# Side-chain changes in a minibinder against an IS200-like transposase domain

The binder covers a helical face of the target and its neighbouring loops, a surface where arginine and lysine side chains lie among nonpolar patches. The target is a bacterial transposase IS200-like domain-containing protein, and the binder is an acidic, 64-residue minibinder that meets it mainly through two helices.

Target sequence: MNTKTRYNPDKHHRRTIRMCGYDYAQEGLYFVTVCCRDRACLFGEIVDGEMILNPAGRMVEKCWLDIPKHFPHAVLHDYIIMPNHVHGIIELTDVVAGATNVRAKNFSPLQFRSPSKTIGSIVRGFKIGVTKWMRQNTDTFPVWQRNYYEHIIRNAESYGNIAEYIITNTARWQDDNLYIRINT

Starting binder sequence: MNEEDFELDDEEQEILERFVMDFIFENDLDISDHEDRYLIDNYWDDLEKSGIDPEMLEYARENQ

The predicted pose of the binder on its target:
Amino acid sequence: MNTKTRYNPDKHHRRTIRMCGYDYAQEGLYFVTVCCRDRACLFGEIVDGEMILNPAGRMVEKCWLDIPKHFPHAVLHDYIIMPNHVHGIIELTDVVAGATNVRAKNFSPLQFRSPSKTIGSIVRGFKIGVTKWMRQNTDTFPVWQRNYYEHIIRNAESYGNIAEYIITNTARWQDDNLYIRINT
Amino acid sequence: MNEEDFELDDEEQEILERFVMDFIFENDLDISDHEDRYLIDNYWDDLEKSGIDPEMLEYARENQ
Repeated sequence: MNTKTRYNPDKHHRRTIRMCGYDYAQEGLYFVTVCCRDRACLFGEIVDGEMILNPAGRMVEKCWLDIPKHFPHAVLHDYIIMPNHVHGIIELTDVVAGATNVRAKNFSPLQFRSPSKTIGSIVRGFKIGVTKWMRQNTDTFPVWQRNYYEHIIRNAESYGNIAEYIITNTARWQDDNLYIRINT
Repeated sequence: MNEEDFELDDEEQEILERFVMDFIFENDLDISDHEDRYLIDNYWDDLEKSGIDPEMLEYARENQ
């Protein structure tokens, strides 16, 4: 613990953000969508409303589930691997993944100066993991469309609607495209 | 959207990602290792901030 954080610009910046109605810049629930380049169906196919993952899709799911290993403050909620995109809810907290409320006892503050403070860094890490696997195991490159979609979830009604959208996404596959991720 | 308005175009993004992948493989970086992930993220950020300069474009054409 560093008592000088009260004078740290980062601390003052966070207080300013809190005064503007956001909790903290990094904390919150984020709905994210990450799409394949050219909407290529790299991860499998939908058969009778059910997603059938191919080897790339199984690796994408592994990379998604590995997010908390690389970003201890990230907690995964509902997600789905679709043939050409991924939807998921990621919660960013101020505690280590698992919500033990054990502040940094398993991590030295200096050893855990992670550049993963933002949802953008987490999504980047996920994309890199998949792309690395694809380079090692396929001839597919590039893998992803540039950027990604994110939406901050601010209330229980929105959370419920987004979670339901994710859970039912395979049933909606024929209607699911870039515009769906834009309109949520 | 939360990304910057002056984001890389499709070609520039592909070149950036190729450079990042080359960086990972040339240095045998382990994406599951926190220190290596930090190096990768810093390299990515440096490329985005500096843009895709002529030297990087030449490299990308040679590794097409």

Nothing here is measured in a lab: the structures are predicted, and the model's score for the interface decides each outcome. Each mutant is built on and compared with the reference, the best design so far, initially the starting binder. All changes are to binder residues.

## 1. E3F

Binder E3 sits in the N-terminal loop and has no steady contact with the target. With phenylalanine there, the mutant is far inferior by the score, and the model cannot place it confidently. The contacts do not explain this loss.

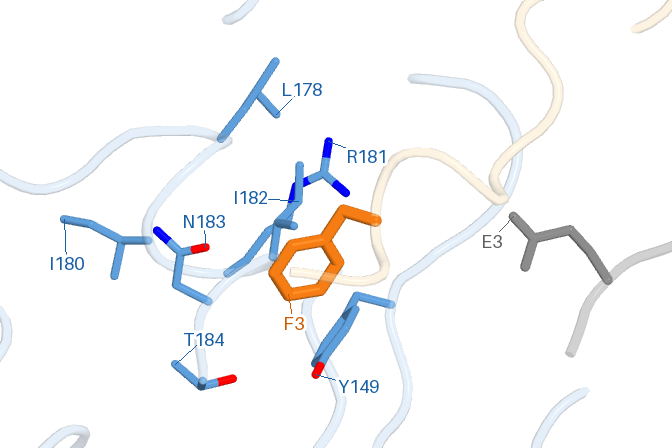
E3F overlaid on the reference pose, with the old side chain gray, the new one orange and target residues, including Y149, L178 and I180, blue. The close-ups each come from a single predicted structure, whose polar contacts are dashed; the text counts only contacts that most of the models share.

## 2. D10R and D41A

D10, in helix 1, forms a salt bridge with target R146. D41, in helix 2, rests against target P115 and holds target R124 through a salt bridge and a backbone hydrogen bond. The modelled interface deteriorates, leaving no reliable pose. Arginine may repel R146, and alanine may be too small, but their effects cannot be separated.

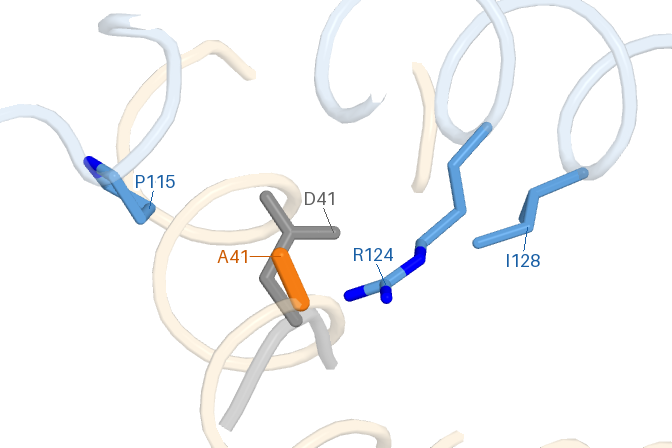
D41A with target P115, R124 and I128.

## 3. D41G

This change alone removes the side chain that meets target P115 and R124. The mutant is inferior by the score, and its placement is uncertain. Glycine offers nothing in exchange for the salt bridge and probably loosens helix 2.

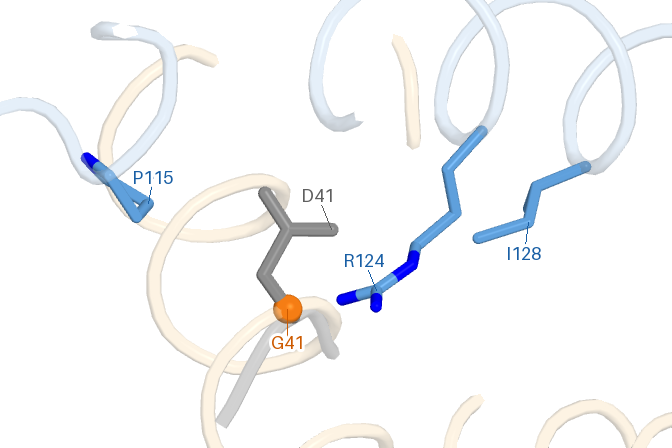
D41G with target P115, R124 and I128.

## 4. E14W

In helix 1, E14 lies against target F141 and P142. With tryptophan, the modelled interface deteriorates and no dependable pose emerges. Although those neighbours are nonpolar, the ring may be too bulky, or the acid may be missed near target R37.

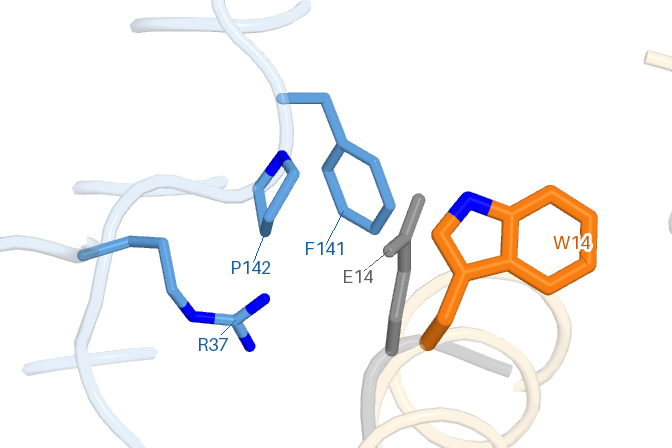
E14W beside target R37, F141 and P142.

## 5. W44Y

W44, in helix 2, lays its ring against target R124 and I128. The tyrosine mutant is far inferior by the score and cannot be positioned with confidence. In this reference, the smaller ring may leave helix 2 with too little nonpolar contact.

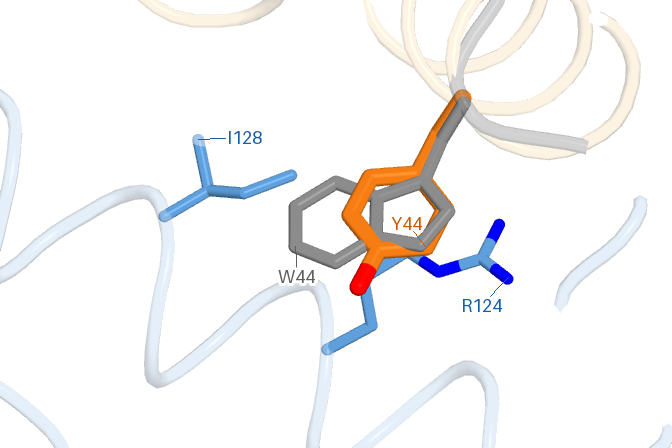
W44Y beside target R124 and I128.

## 6. E3Y and E14T

Loop residue E3 has no steady partner, while E14 touches target F141 and P142. The modelled interface deteriorates, and the pose is unresolved. Threonine removes a charge and suits helices poorly, which may contribute, though either change could be responsible.

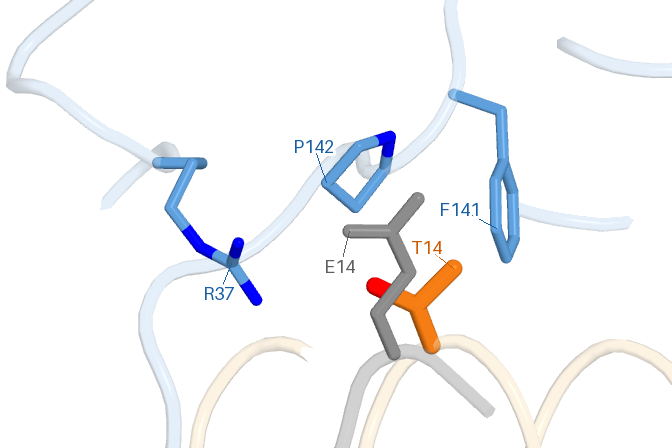
E14T with target R37, F141 and P142.

## 7. F25I

F25, in helix 1, nestles against target K132, R135 and Q136. Isoleucine makes the modelled interface deteriorate sharply, with no trustworthy placement. A flat ring probably covers these long side chains in a way that a shorter, branched group cannot.

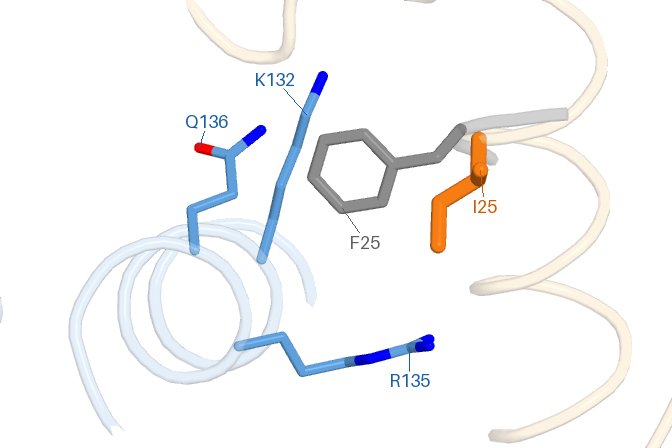
F25I with target K132, R135 and Q136.

## 8. L8Y

Loop residue L8 makes a backbone hydrogen bond to target R146. The mutant is inferior by the score and lacks a clear pose. Tyrosine has the same backbone atoms, so that contact offers no obvious explanation.

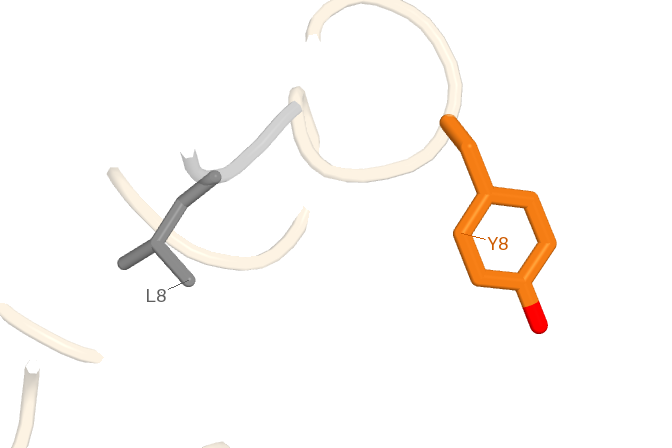
L8Y, with no target residue near enough to draw.

## 9. D41M

Methionine replaces the helix 2 aspartate that touches target P115 and pairs with target R124. The modelled interface improves, and this mutant becomes the reference.

The binder shifts, and M41 lies against target R124 and I128. Arginine has a hydrocarbon stem as well as a charged tip, so a long nonpolar side chain can be a good neighbour. That packing probably outweighs the lost salt bridge, whereas alanine and glycine lack the reach to supply it.

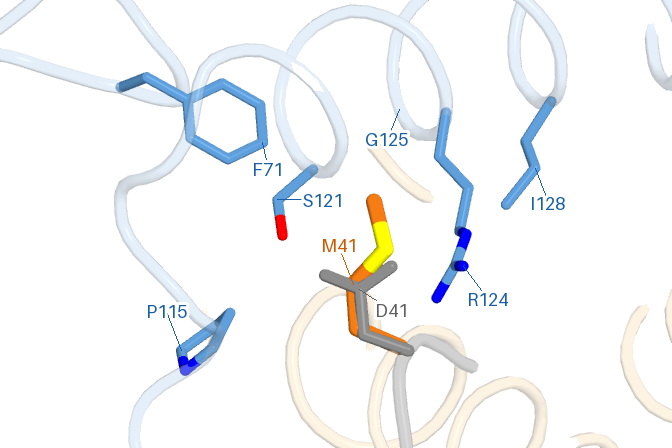
D41M among target F71, P115, S121, R124, G125 and I128.

## 10. F6T and E12D

Binder F6, in the first loop, only grazes target R14, and E12 in helix 1 has no lasting contact. The mutant is far inferior by the score, with an uncertain pose. The contacts reveal little, though aspartate may destabilize the helix.

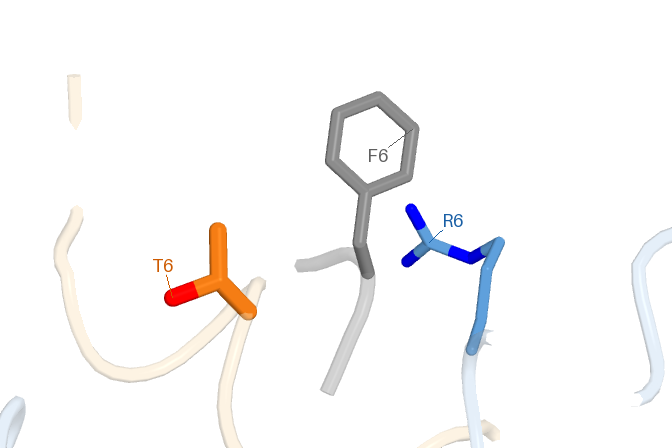
F6T near target R6.

## 11. E14D and W44Y

In the current reference, E14 forms a salt bridge with target R37 and touches target F141 and P142. W44 still covers target R124 and I128. The mutant is far superior by the score, and both changes join the reference.

In a shifted pose, D14 keeps the salt bridge and the P142 contact, and Y44 keeps both partners. Binder M41 leaves target I128 and gains target S121 and G125. W44Y was costly alone in mutant 5, so its effect may depend on M41 or D14. Neither change can be credited separately here.

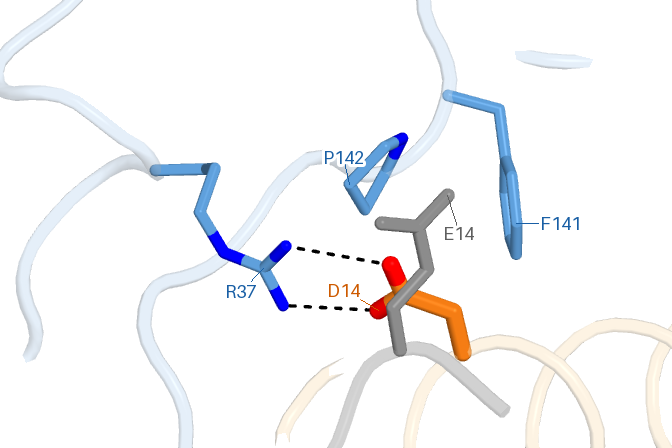
E14D with target R37, F141 and P142.

## 12. D14V and M21E

D14 pairs with target R37 and touches target P142, while M21, also in helix 1, sits among target I128, T131, K132 and R135. The modelled interface deteriorates greatly, and no reliable pose remains. Likely causes are the lost salt bridge, the cost of burying a charge where methionine sat, or both.

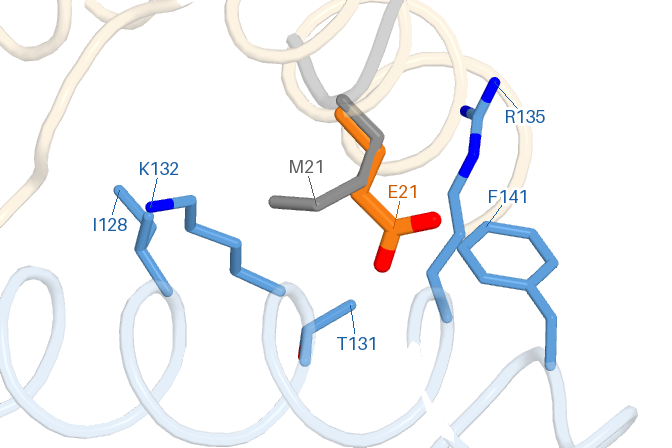
M21E among target I128, T131, K132, R135 and F141.

## 13. D9Y and F25D

Loop residue D9 just brushes target R146, while F25 covers target K132, R135 and Q136. This mutant is far inferior by the score and has no dependable placement. Loss of the ring is a plausible cause, given F25I, though D9Y may contribute.

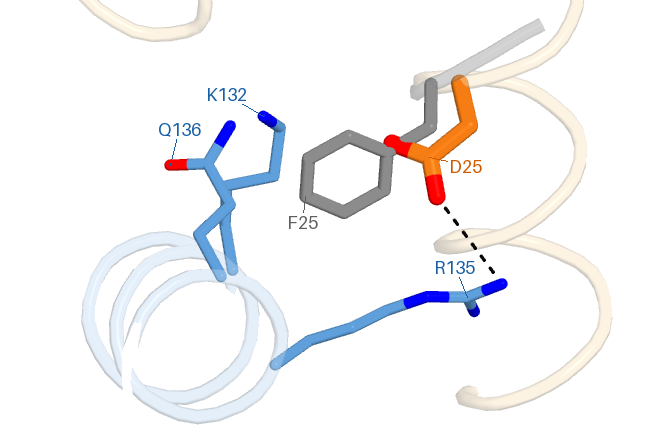
F25D with target K132, R135 and Q136.

## 14. F25D and N42T

The ring against target K132, R135 and Q136 is again replaced, now along with helix 2 residue N42, which lightly touches target R113 and P115. The modelled interface deteriorates severely, leaving the pose in doubt. Neither pair isolates F25D, but both suggest that a complementary charge cannot replace the ring's packing.

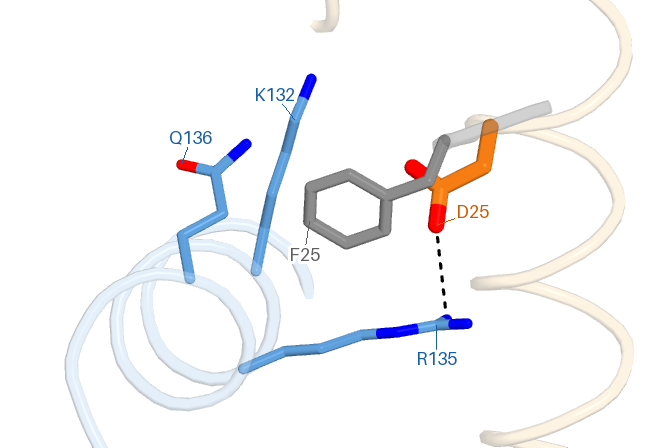
F25D beside target K132, R135 and Q136.

## 15. R18V and I24V

Both positions are in helix 1, where R18 leans on target F141 and I24 on target K132. The mutant is far inferior by the score.

The pose shifts, with V24 still touching K132 but V18 finding no steady partner. Binder D10 loses its salt bridge to target R146, and binder D14 and M21 lose target P142 and R135, respectively. New contacts from binder V20 to target I128 and binder N42 to target P115 apparently fail to compensate. Two short, branched side chains may seat helix 1 less well.

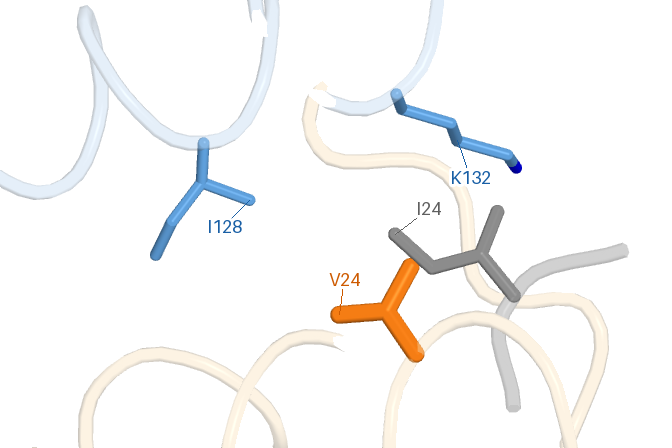
I24V with target I128 and K132.

## 16. Y38Q

Y38, in helix 2, rests on target P115. The modelled interface is essentially unchanged, and the reference keeps tyrosine. Q38 makes no steady contact, which suggests that this ring contributes little.

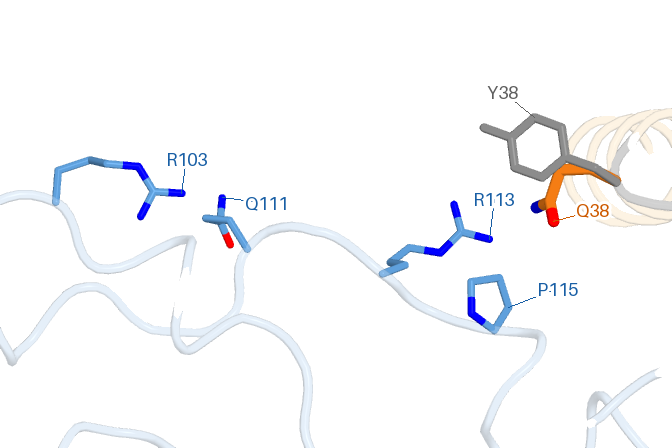
Y38Q near target R103, Q111, R113 and P115.

## 17. I31W and R37F

I31, in the loop between the helices, touches target I128 and G129. Binder R37, in helix 2, lies against target H70 and hydrogen bonds to it. The modelled interface improves, and both changes are carried forward.

The pose shifts, and W31 spreads over target C63, D66, H70, G125, I128 and G129, hydrogen bonding to the G125 backbone. F37 meets target H70, F71 and G125, while binder L29 loses its backbone hydrogen bond to target K132. The target's glycines, having no side chains, probably leave room for large rings to lie close to the helix. The gain belongs to the pair.

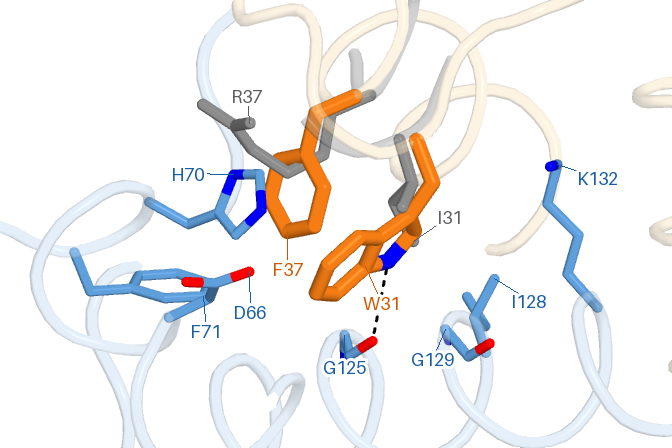
I31W and R37F with target D66, H70, F71, G125, I128, G129 and K132.

## 18. R18L and F37A

R18 touches target F141, and F37 contacts target H70, F71 and G125. The mutant is far inferior by the score.

L18 keeps the F141 contact, but A37 scarcely reaches H70. As the pose shifts, binder W31 gains a hydrogen bond to target H70 but loses the one to target G125, along with its contacts to target C63 and D66. F37 may therefore both fill space and brace W31, although R18L could share the blame.

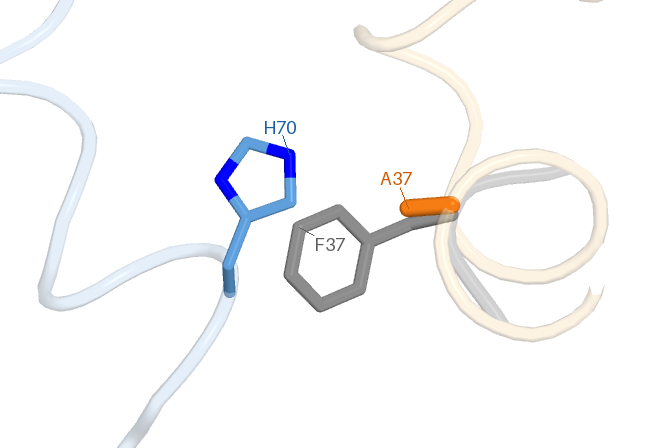
F37A beside target H70.

## What the target wants from a binder

The best design is mutant 17, which carries E14D, I31W, R37F, D41M and W44Y. It is far superior to the start by the score, and its interface is confidently predicted.

Final binder sequence: MNEEDFELDDEEQDILERFVMDFIFENDLDWSDHEDFYLIMNYYDDLEKSGIDPEMLEYARENQ

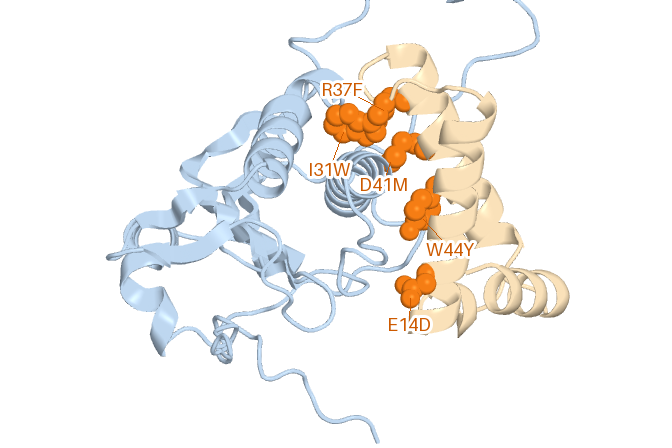
The final complex, with the target pale blue, the binder pale orange and side chains that differ from the start as orange spheres.

The predictions favor broad nonpolar coverage of the target helix running from S121 to Q136. On the binder, this means large rings at 31 and 37 near target H70 and G125, a long nonpolar side chain at 41, methionine at 21 and phenylalanine at 25. Position 44 supplies a ring against target R124 and I128, with the choice of ring apparently depending on the rest of the design.

Around this centre, the favored design pairs acids with arginines: binder D10, D14, D22, D46 and E48 meet target R146, R37, R135, R113 and R124, respectively, though the last three pairs go untested.

The predictions disfavor tiny side chains at 41, tryptophan at 14 and loss of the ring at 25. Paired changes also caution against alanine at 37, valines at 18 and 24, and acids at 21 or 25, despite the positive charges nearby. Even the N-terminal loop deserves care, since every mutant that alters it is inferior by the score.